# Editing a minibinder against a hymenopteran fatty-acid binding domain

The target, a lipocalin/cytosolic fatty-acid binding domain-containing protein from Hymenoptera: MVQIVGKYQYASAENFEEYIKSFGRAEVTEMFLRSTPLVEIQQNGDQWSITVTNQGKSANTATFKLGETYDELLPSQGVTLKSVTTKEGDNFRTETTMGTDKSIRIYEFTDTGMIVHLSSTKSDIKAKRIYKRV

The starting binder, 80 residues long: QEEEDEQSKMFRSLLKDVVKEFAEEQGVEEVEVKWSEDGREMIITLRTDDGTESVEEFVEKLMESDDFQDFLFMMFFLLT

The two are predicted to dock like this:
Amino acid sequence: MVQIVGKYQYASAENFEEYIKSFGRAEVTEMFLRSTPLVEIQQNGDQWSITVTNQGKSANTATFKLGETYDELLPSQGVTLKSVTTKEGDNFRTETTMGTDKSIRIYEFTDTGMIVHLSSTKSDIKAKRIYKRV
Amino acid sequence: QEEEDEQSKMFRSLLKDVVKEFAEEQGVEEVEVKWSEDGREMIITLRTDDGTESVEEFVEKLMESDDFQDFLFMMFFLLT
């Protein structure tokens, strides 16, 4: 059985710079590349939470039940979007909708940590953010 | 500290620009963008000369615009 509940420290990425640039504001990409978040996943009954803490500061927590739409806040931007998270095998799949387009995060849990696969209907680029379980 | 870090200030400034550019495209004479004290809500105020455009309608159109979506899609990594 794969461990999902735990803490995951950002370690590396693949194609992340290219992914960010594909949305057309390349001049701000460097700021995004400096992020080294800690992700904590918790479960209480049928309720899950994912907390992202950047460098020990501003934390953002999403709370949800699998298969149910929830409000997900973009940190510091004051924008709330509709997301749904489902379990696909041992993975979580989160889909966030804006109009006719979607952003997709697939959380793949491994023996050593977590790989978050990023894709979107607005981009041909796919990326990975790689975390170690701590 | 009540002051945000440099990255947050820049992201908010860019978001204001995107919203203002969209308002101009929609023919809205003036738009003001602020954030609540806790930073969890973006507050949009419209000033129209005859009140024919609602904030709700404006936000719905904004959320569907390409420039706004591109900006927000770029920001989604903050959720991971």

The site spans target helices (F16, F23, F32), strands (M98, R105, R129) and loops (Q77, K122). The binder meets it mainly through its first and third helices. All structures and outcomes here come from computation, not measurement.

Each variant edits the template, the best design so far. Residues belong to the binder unless marked as the target's.

## Variant 1

F73M and M74V edit helix 3, where F73 touches target F23 and M98, and M74 touches target I20, V28 and F32. T80Q replaces the final residue, which hydrogen-bonds to target R129. Do these edits hurt or help?

They help greatly in the prediction, and this becomes the template. M73 keeps the old contacts, V74 gives up target V28, and Q80 hydrogen-bonds to target R105. Slimmer side chains may seat the helix better, though no edit can be credited alone.

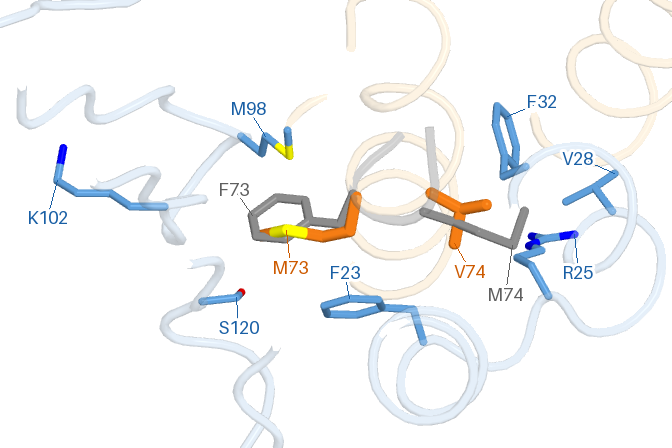
F73M and M74V near target F23, F32 and M98, with old side chains gray, new ones orange and target residues blue. Each close-up shows one of several predicted models, with close polar atoms joined by dashes; only those that persist from model to model count as bonds in the text.

## Variant 2

D66E lengthens an acid paired with target K122, and L72Y enlarges a side chain resting on target L81 and M98. How does this variant bind compared with the template?

It is predicted to bind far more weakly, with no reliable placement on the target. Tyrosine may be too bulky here, but no contacts are available to confirm that.

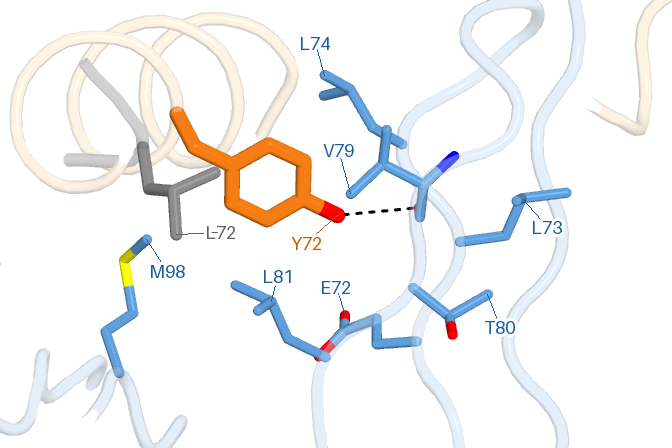
L72Y near target L74, L81 and M98.

## Variant 3

F11M, F77L and L78D replace three residues touching target F32. F77 also reaches target F16, Y19, I20, L118 and R129. Is the combination favourable or unfavourable?

It is predicted to be unfavourable. M11 retains only target M31, and L77 loses target L118 and R129. D78 forms a salt bridge with target K57, which apparently cannot offset the lost packing.

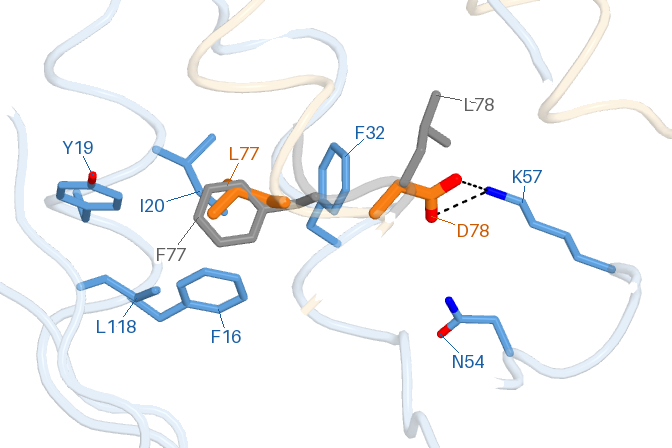
F77L and L78D near target F16, F32, K57 and L118.

## Variant 4

L79N replaces a leucine lying against target E72, L74 and P75, while Q80I replaces a glutamine hydrogen-bonded to target R105. Would you expect this to help the binder engage?

No, it should hinder engagement. N79 trades its packing for hydrogen bonds to target N60 and the L73 backbone, while I80 still touches target R105 but cannot hydrogen-bond through its side chain. Either loss could matter.

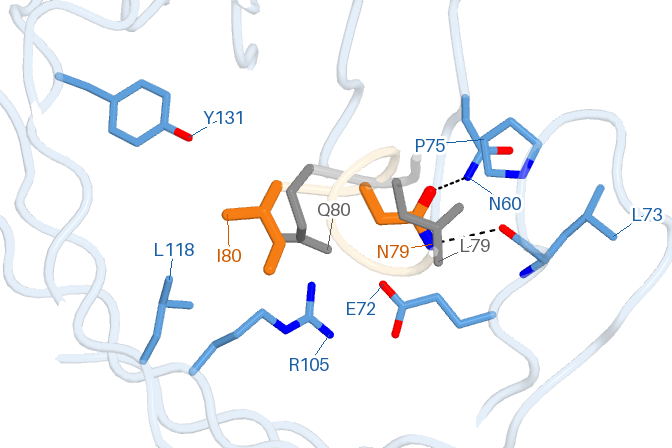
Q80I and L79N near target N60, L73 and R105.

## Variant 5

D67S changes a residue that only grazes target R25, and L79N again replaces the leucine against target L74. Is the pair tolerated without loss of affinity?

No, predicted affinity falls sharply, and the model finds no dependable pose. Both L79N variants fare badly, hinting that this position prefers a nonpolar side chain.

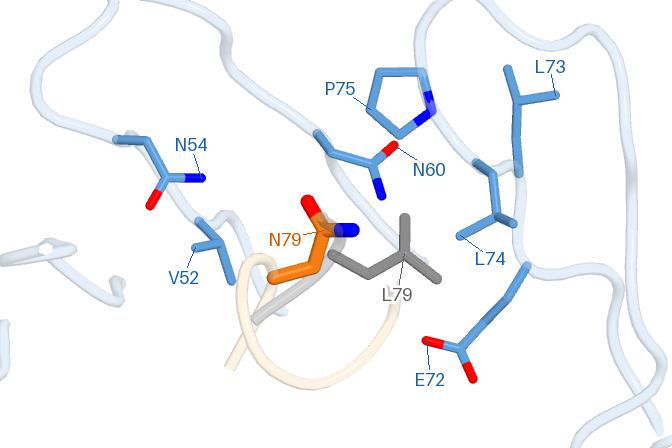
L79N near target N60, E72, L74 and P75.

## Variant 6

M42H edits a strand residue backbone-paired with target G78. Q69T shortens a glutamine hydrogen-bonded to target T100, and F77I replaces the ring among target F16, Y19 and I20. Does this hurt or help?

It hurts badly in the model. H42 bonds to the target Q77 backbone instead, T69 loses its hydrogen bond, and I77 keeps only target F16 and F32. An underfilled pocket is one plausible cause.

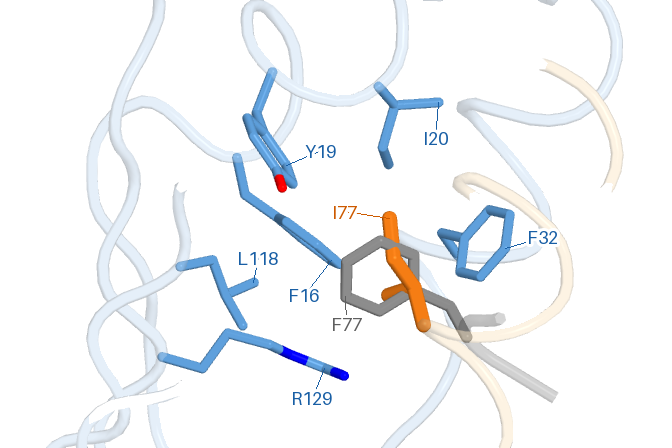
F77I near target F16, Y19, I20 and F32.

## Variant 7

E4R replaces an acid hydrogen-bonded to target S58. M63P alters helix 2 where it brushes target M98, and F76L removes a ring touching target T96, M98 and R105. How does binding compare with the template's?

It is predicted to be far weaker, with no trustworthy arrangement of the complex. Proline may disrupt helix 2, obscuring the effect of the other edits.

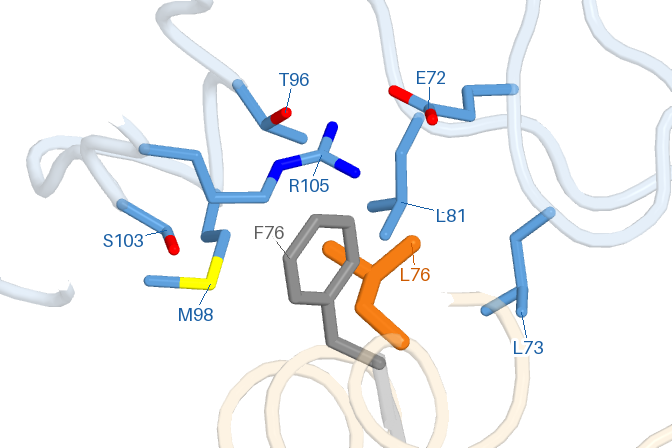
F76L near target T96, M98 and R105.

## Variant 8

R40L replaces a loop arginine resting on target L73, and E64S shortens an acid at the fringe of target T100. Is that favourable or unfavourable?

It is computed to be strongly unfavourable. L40 only skims the target, S64 has no lasting contact, and Q80 loses its hydrogen bond to target R105. These modest changes hardly explain so large a drop.

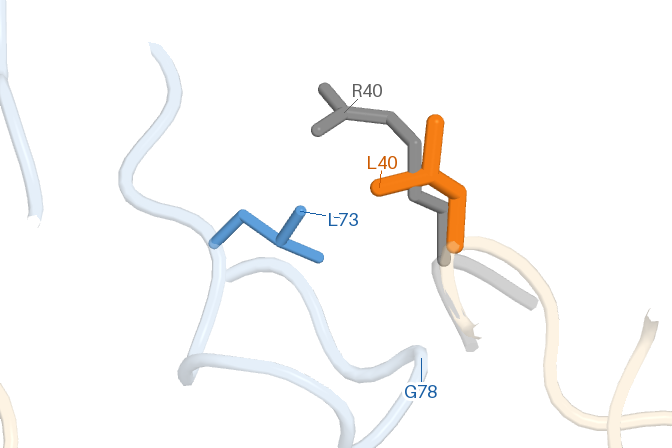
R40L near target L73 and G78.

## Variant 9

W35F replaces a tryptophan hydrogen-bonded to the target Q77 backbone. V74I and L78F enlarge two side chains touching target F32. Would you expect better engagement?

No, it should suffer greatly. F35 lacks the ring NH needed for that bond, I74 loses target I20, and F78 loses target P75. The extra bulk may also disturb the helix's fit.

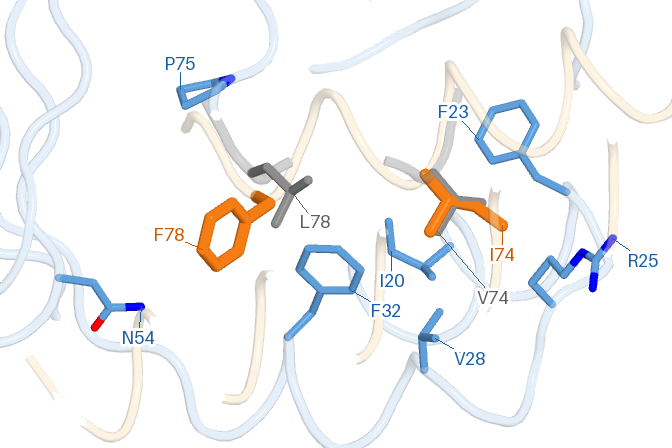
V74I and L78F near target I20, F32 and P75.

## Variant 10

M10W enlarges a residue on target M31. Q69K and Q80W replace glutamines hydrogen-bonded to target T100 and R105, respectively. Are they tolerated without loss of affinity?

No, modelled affinity drops. W10 adds target E27 and V28, and K69 forms a salt bridge with target D101, but W80 leaves target R105 for V52. Losing that terminal anchor may outweigh the gains.

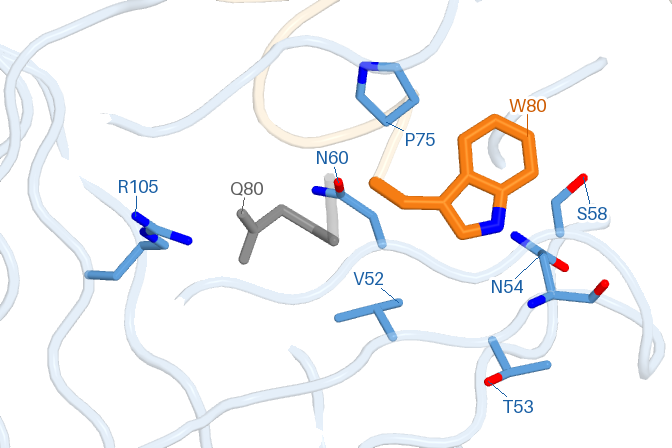
Q80W near target V52, N60 and R105.

## Variant 11

D67E lengthens the acid near target R25, and D70W replaces one that touches target F23 and pairs with target K122. Do they hurt or help?

They are predicted to hurt severely, leaving the binder's position uncertain. Tryptophan cannot form the salt bridge and may crowd the site, although D67E could contribute.

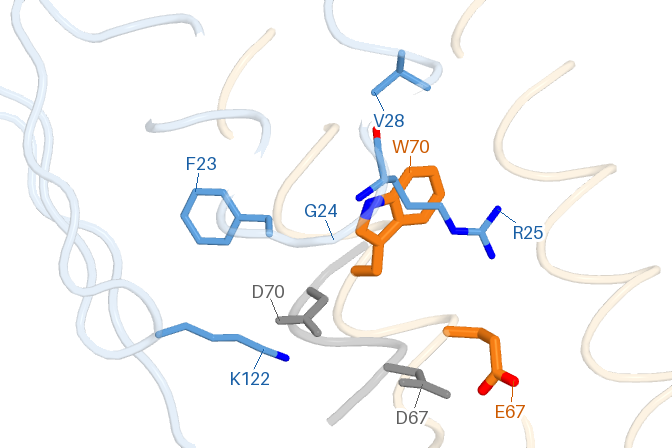
D70W and D67E near target F23, R25 and K122.

## Variant 12

E41F edits a loop residue scarcely touching target G78, and F77E puts an acid in place of the ring among target F16, I20 and F32. How does this bind compared with the template?

It binds far more weakly in the prediction. F41 remains peripheral, while E77 hydrogen-bonds to target Y19 and S103 but loses target F16, F32, L118 and R129. Burying a charge among nonpolar side chains is probably costly.

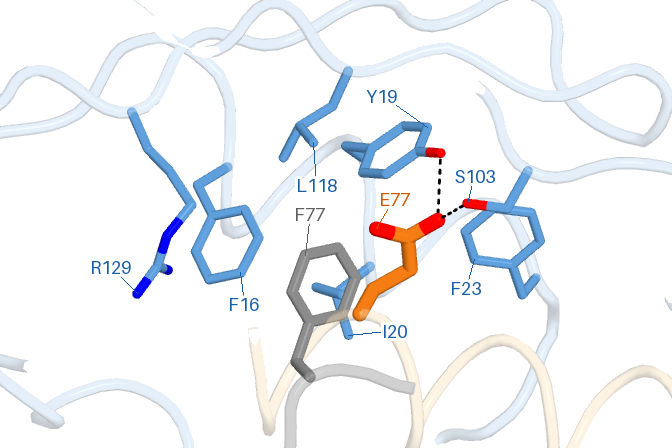
F77E near target F16, Y19, I20 and S103.

## Variant 13

Q7L and M10L edit helix 1, where Q7 grazes target M31 and M10 rests on it. Is the pair favourable or unfavourable?

Neither; it looks neutral in the model, so the template stays. Both leucines touch target M31, but F11 loses that contact and V74 loses target I20 and F32. Gains and losses may cancel.

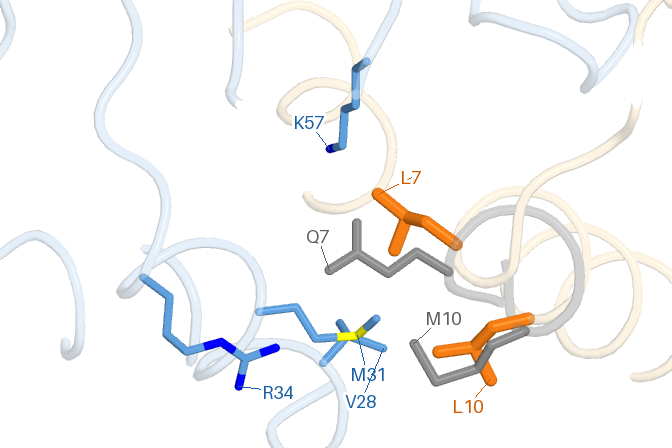
Q7L and M10L near target V28 and M31.

## Variant 14

L15I changes a residue just reaching target Q77 and V79. V74Y puts a ring where valine meets target I20, F23, R25 and F32. Would you expect this to help?

No, it should hinder engagement considerably. I15 settles on target Q77, and Y74 gains target V28 and a bond to the R25 backbone but loses target F23. Q69 also loses its bond to target T100, suggesting that the ring shifts the helix.

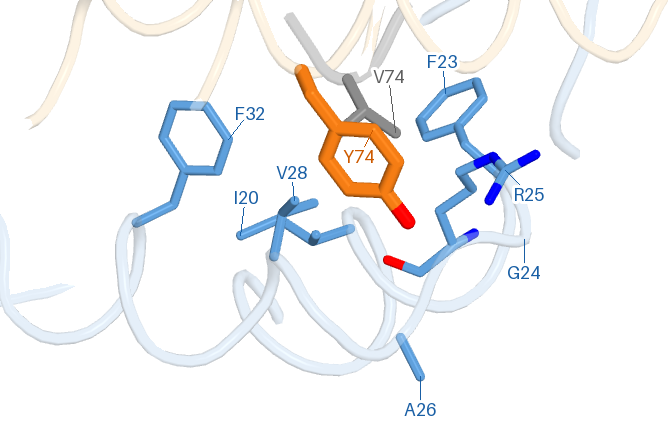
V74Y near target I20, F23, R25 and V28.

## Variant 15

L15F enlarges the leucine near target Q77 and V79, and F76E swaps the ring against target T96, M98 and R105 for an acid. Is this tolerated without loss of affinity?

Yes, predicted affinity even improves, making this the template. F15 lies against target Q77 and V79. E76 hydrogen-bonds to target T96 and S103 and forms a salt bridge with target R105, which loses its bond to Q80. Unlike E77, this acid finds a countercharge, though F15 may share the credit.

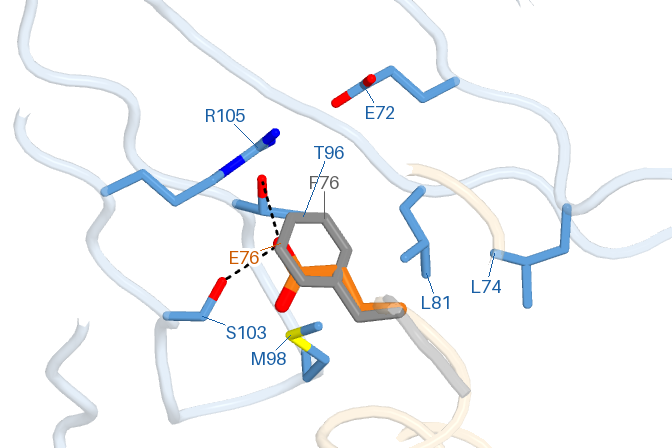
F76E near target T96, S103 and R105.

## Variant 16

L14K replaces a leucine touching target E27, and Q69K replaces a glutamine now contacting target M98 and K122. Do they hurt or help?

They help in the prediction and are carried forward. K14 stays against target E27, K69 pairs with target D101, and E64 gains hydrogen bonds to target T100. Both lysines plausibly suit their acidic neighbours. Q69K also appears in variant 10, so that loss may stem from its companion edits.

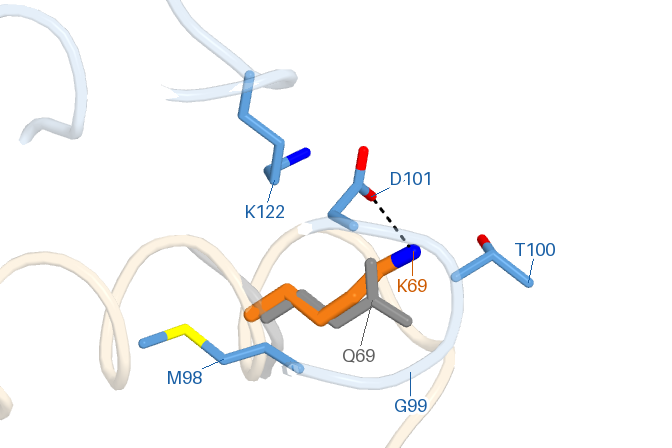
Q69K near target M98, T100, D101 and K122.

## Variant 17

E4V replaces the acid hydrogen-bonded to target S58, and L79G removes the side chain lying on target E72 and L74. How does binding compare with the template's?

It is predicted to be weaker. V4 makes no steady contact, and G79 hardly reaches the target. Both positions give up interactions, and glycine may also loosen the helix end.

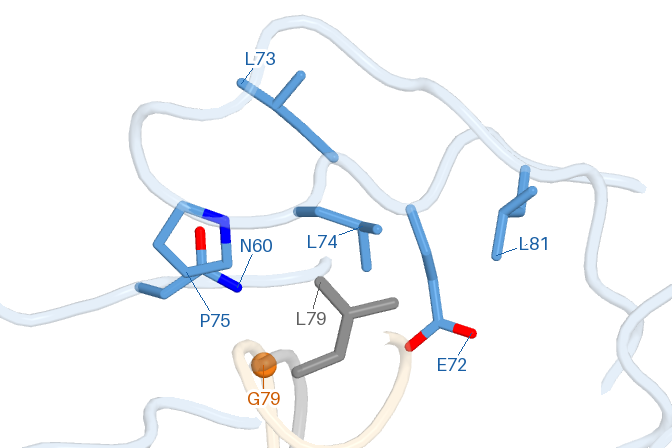
L79G near target E72, L74 and P75.

## What this target wants

The best design is variant 16, which carries L14K, L15F, Q69K, F73M, M74V, F76E and T80Q and is predicted to bind far better than the start.

Its sequence: QEEEDEQSKMFRSKFKDVVKEFAEEQGVEEVEVKWSEDGREMIITLRTDDGTESVEEFVEKLMESDDFKDFLMVMEFLLQ

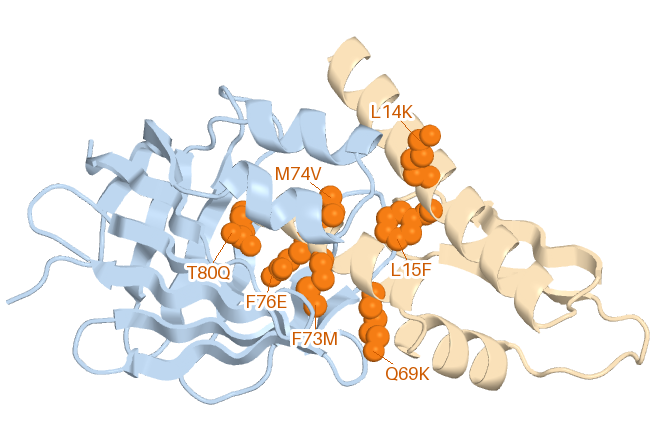
The final complex, with the target pale blue, the binder pale orange and side chains that differ from the start as orange spheres.

Because the edits come in groups, preferences at single positions are inferences. The predictions favour a nonpolar core on helix 3: aromatic F77 among target F16, Y19, I20 and F32, flexible M73, compact V74, and leucines at 72, 78 and 79. On helix 1, F11 covers target M31 and F32, and F15 meets target Q77 and V79.

Around that core, they favour matched charges: E76 with target R105, K69 with target D101, D66 and D70 with target K122, and K14 near target E27. Polar Q80 stays beside target R105, while W35 and the M42 backbone hold the target's Q77–G78 loop.

They disfavour variants that shrink or charge F77, put large rings at 70, 72, 74 or 80, or strip the nonpolar side chain from 79. New hydrogen bonds seem a poor trade when they cost core packing.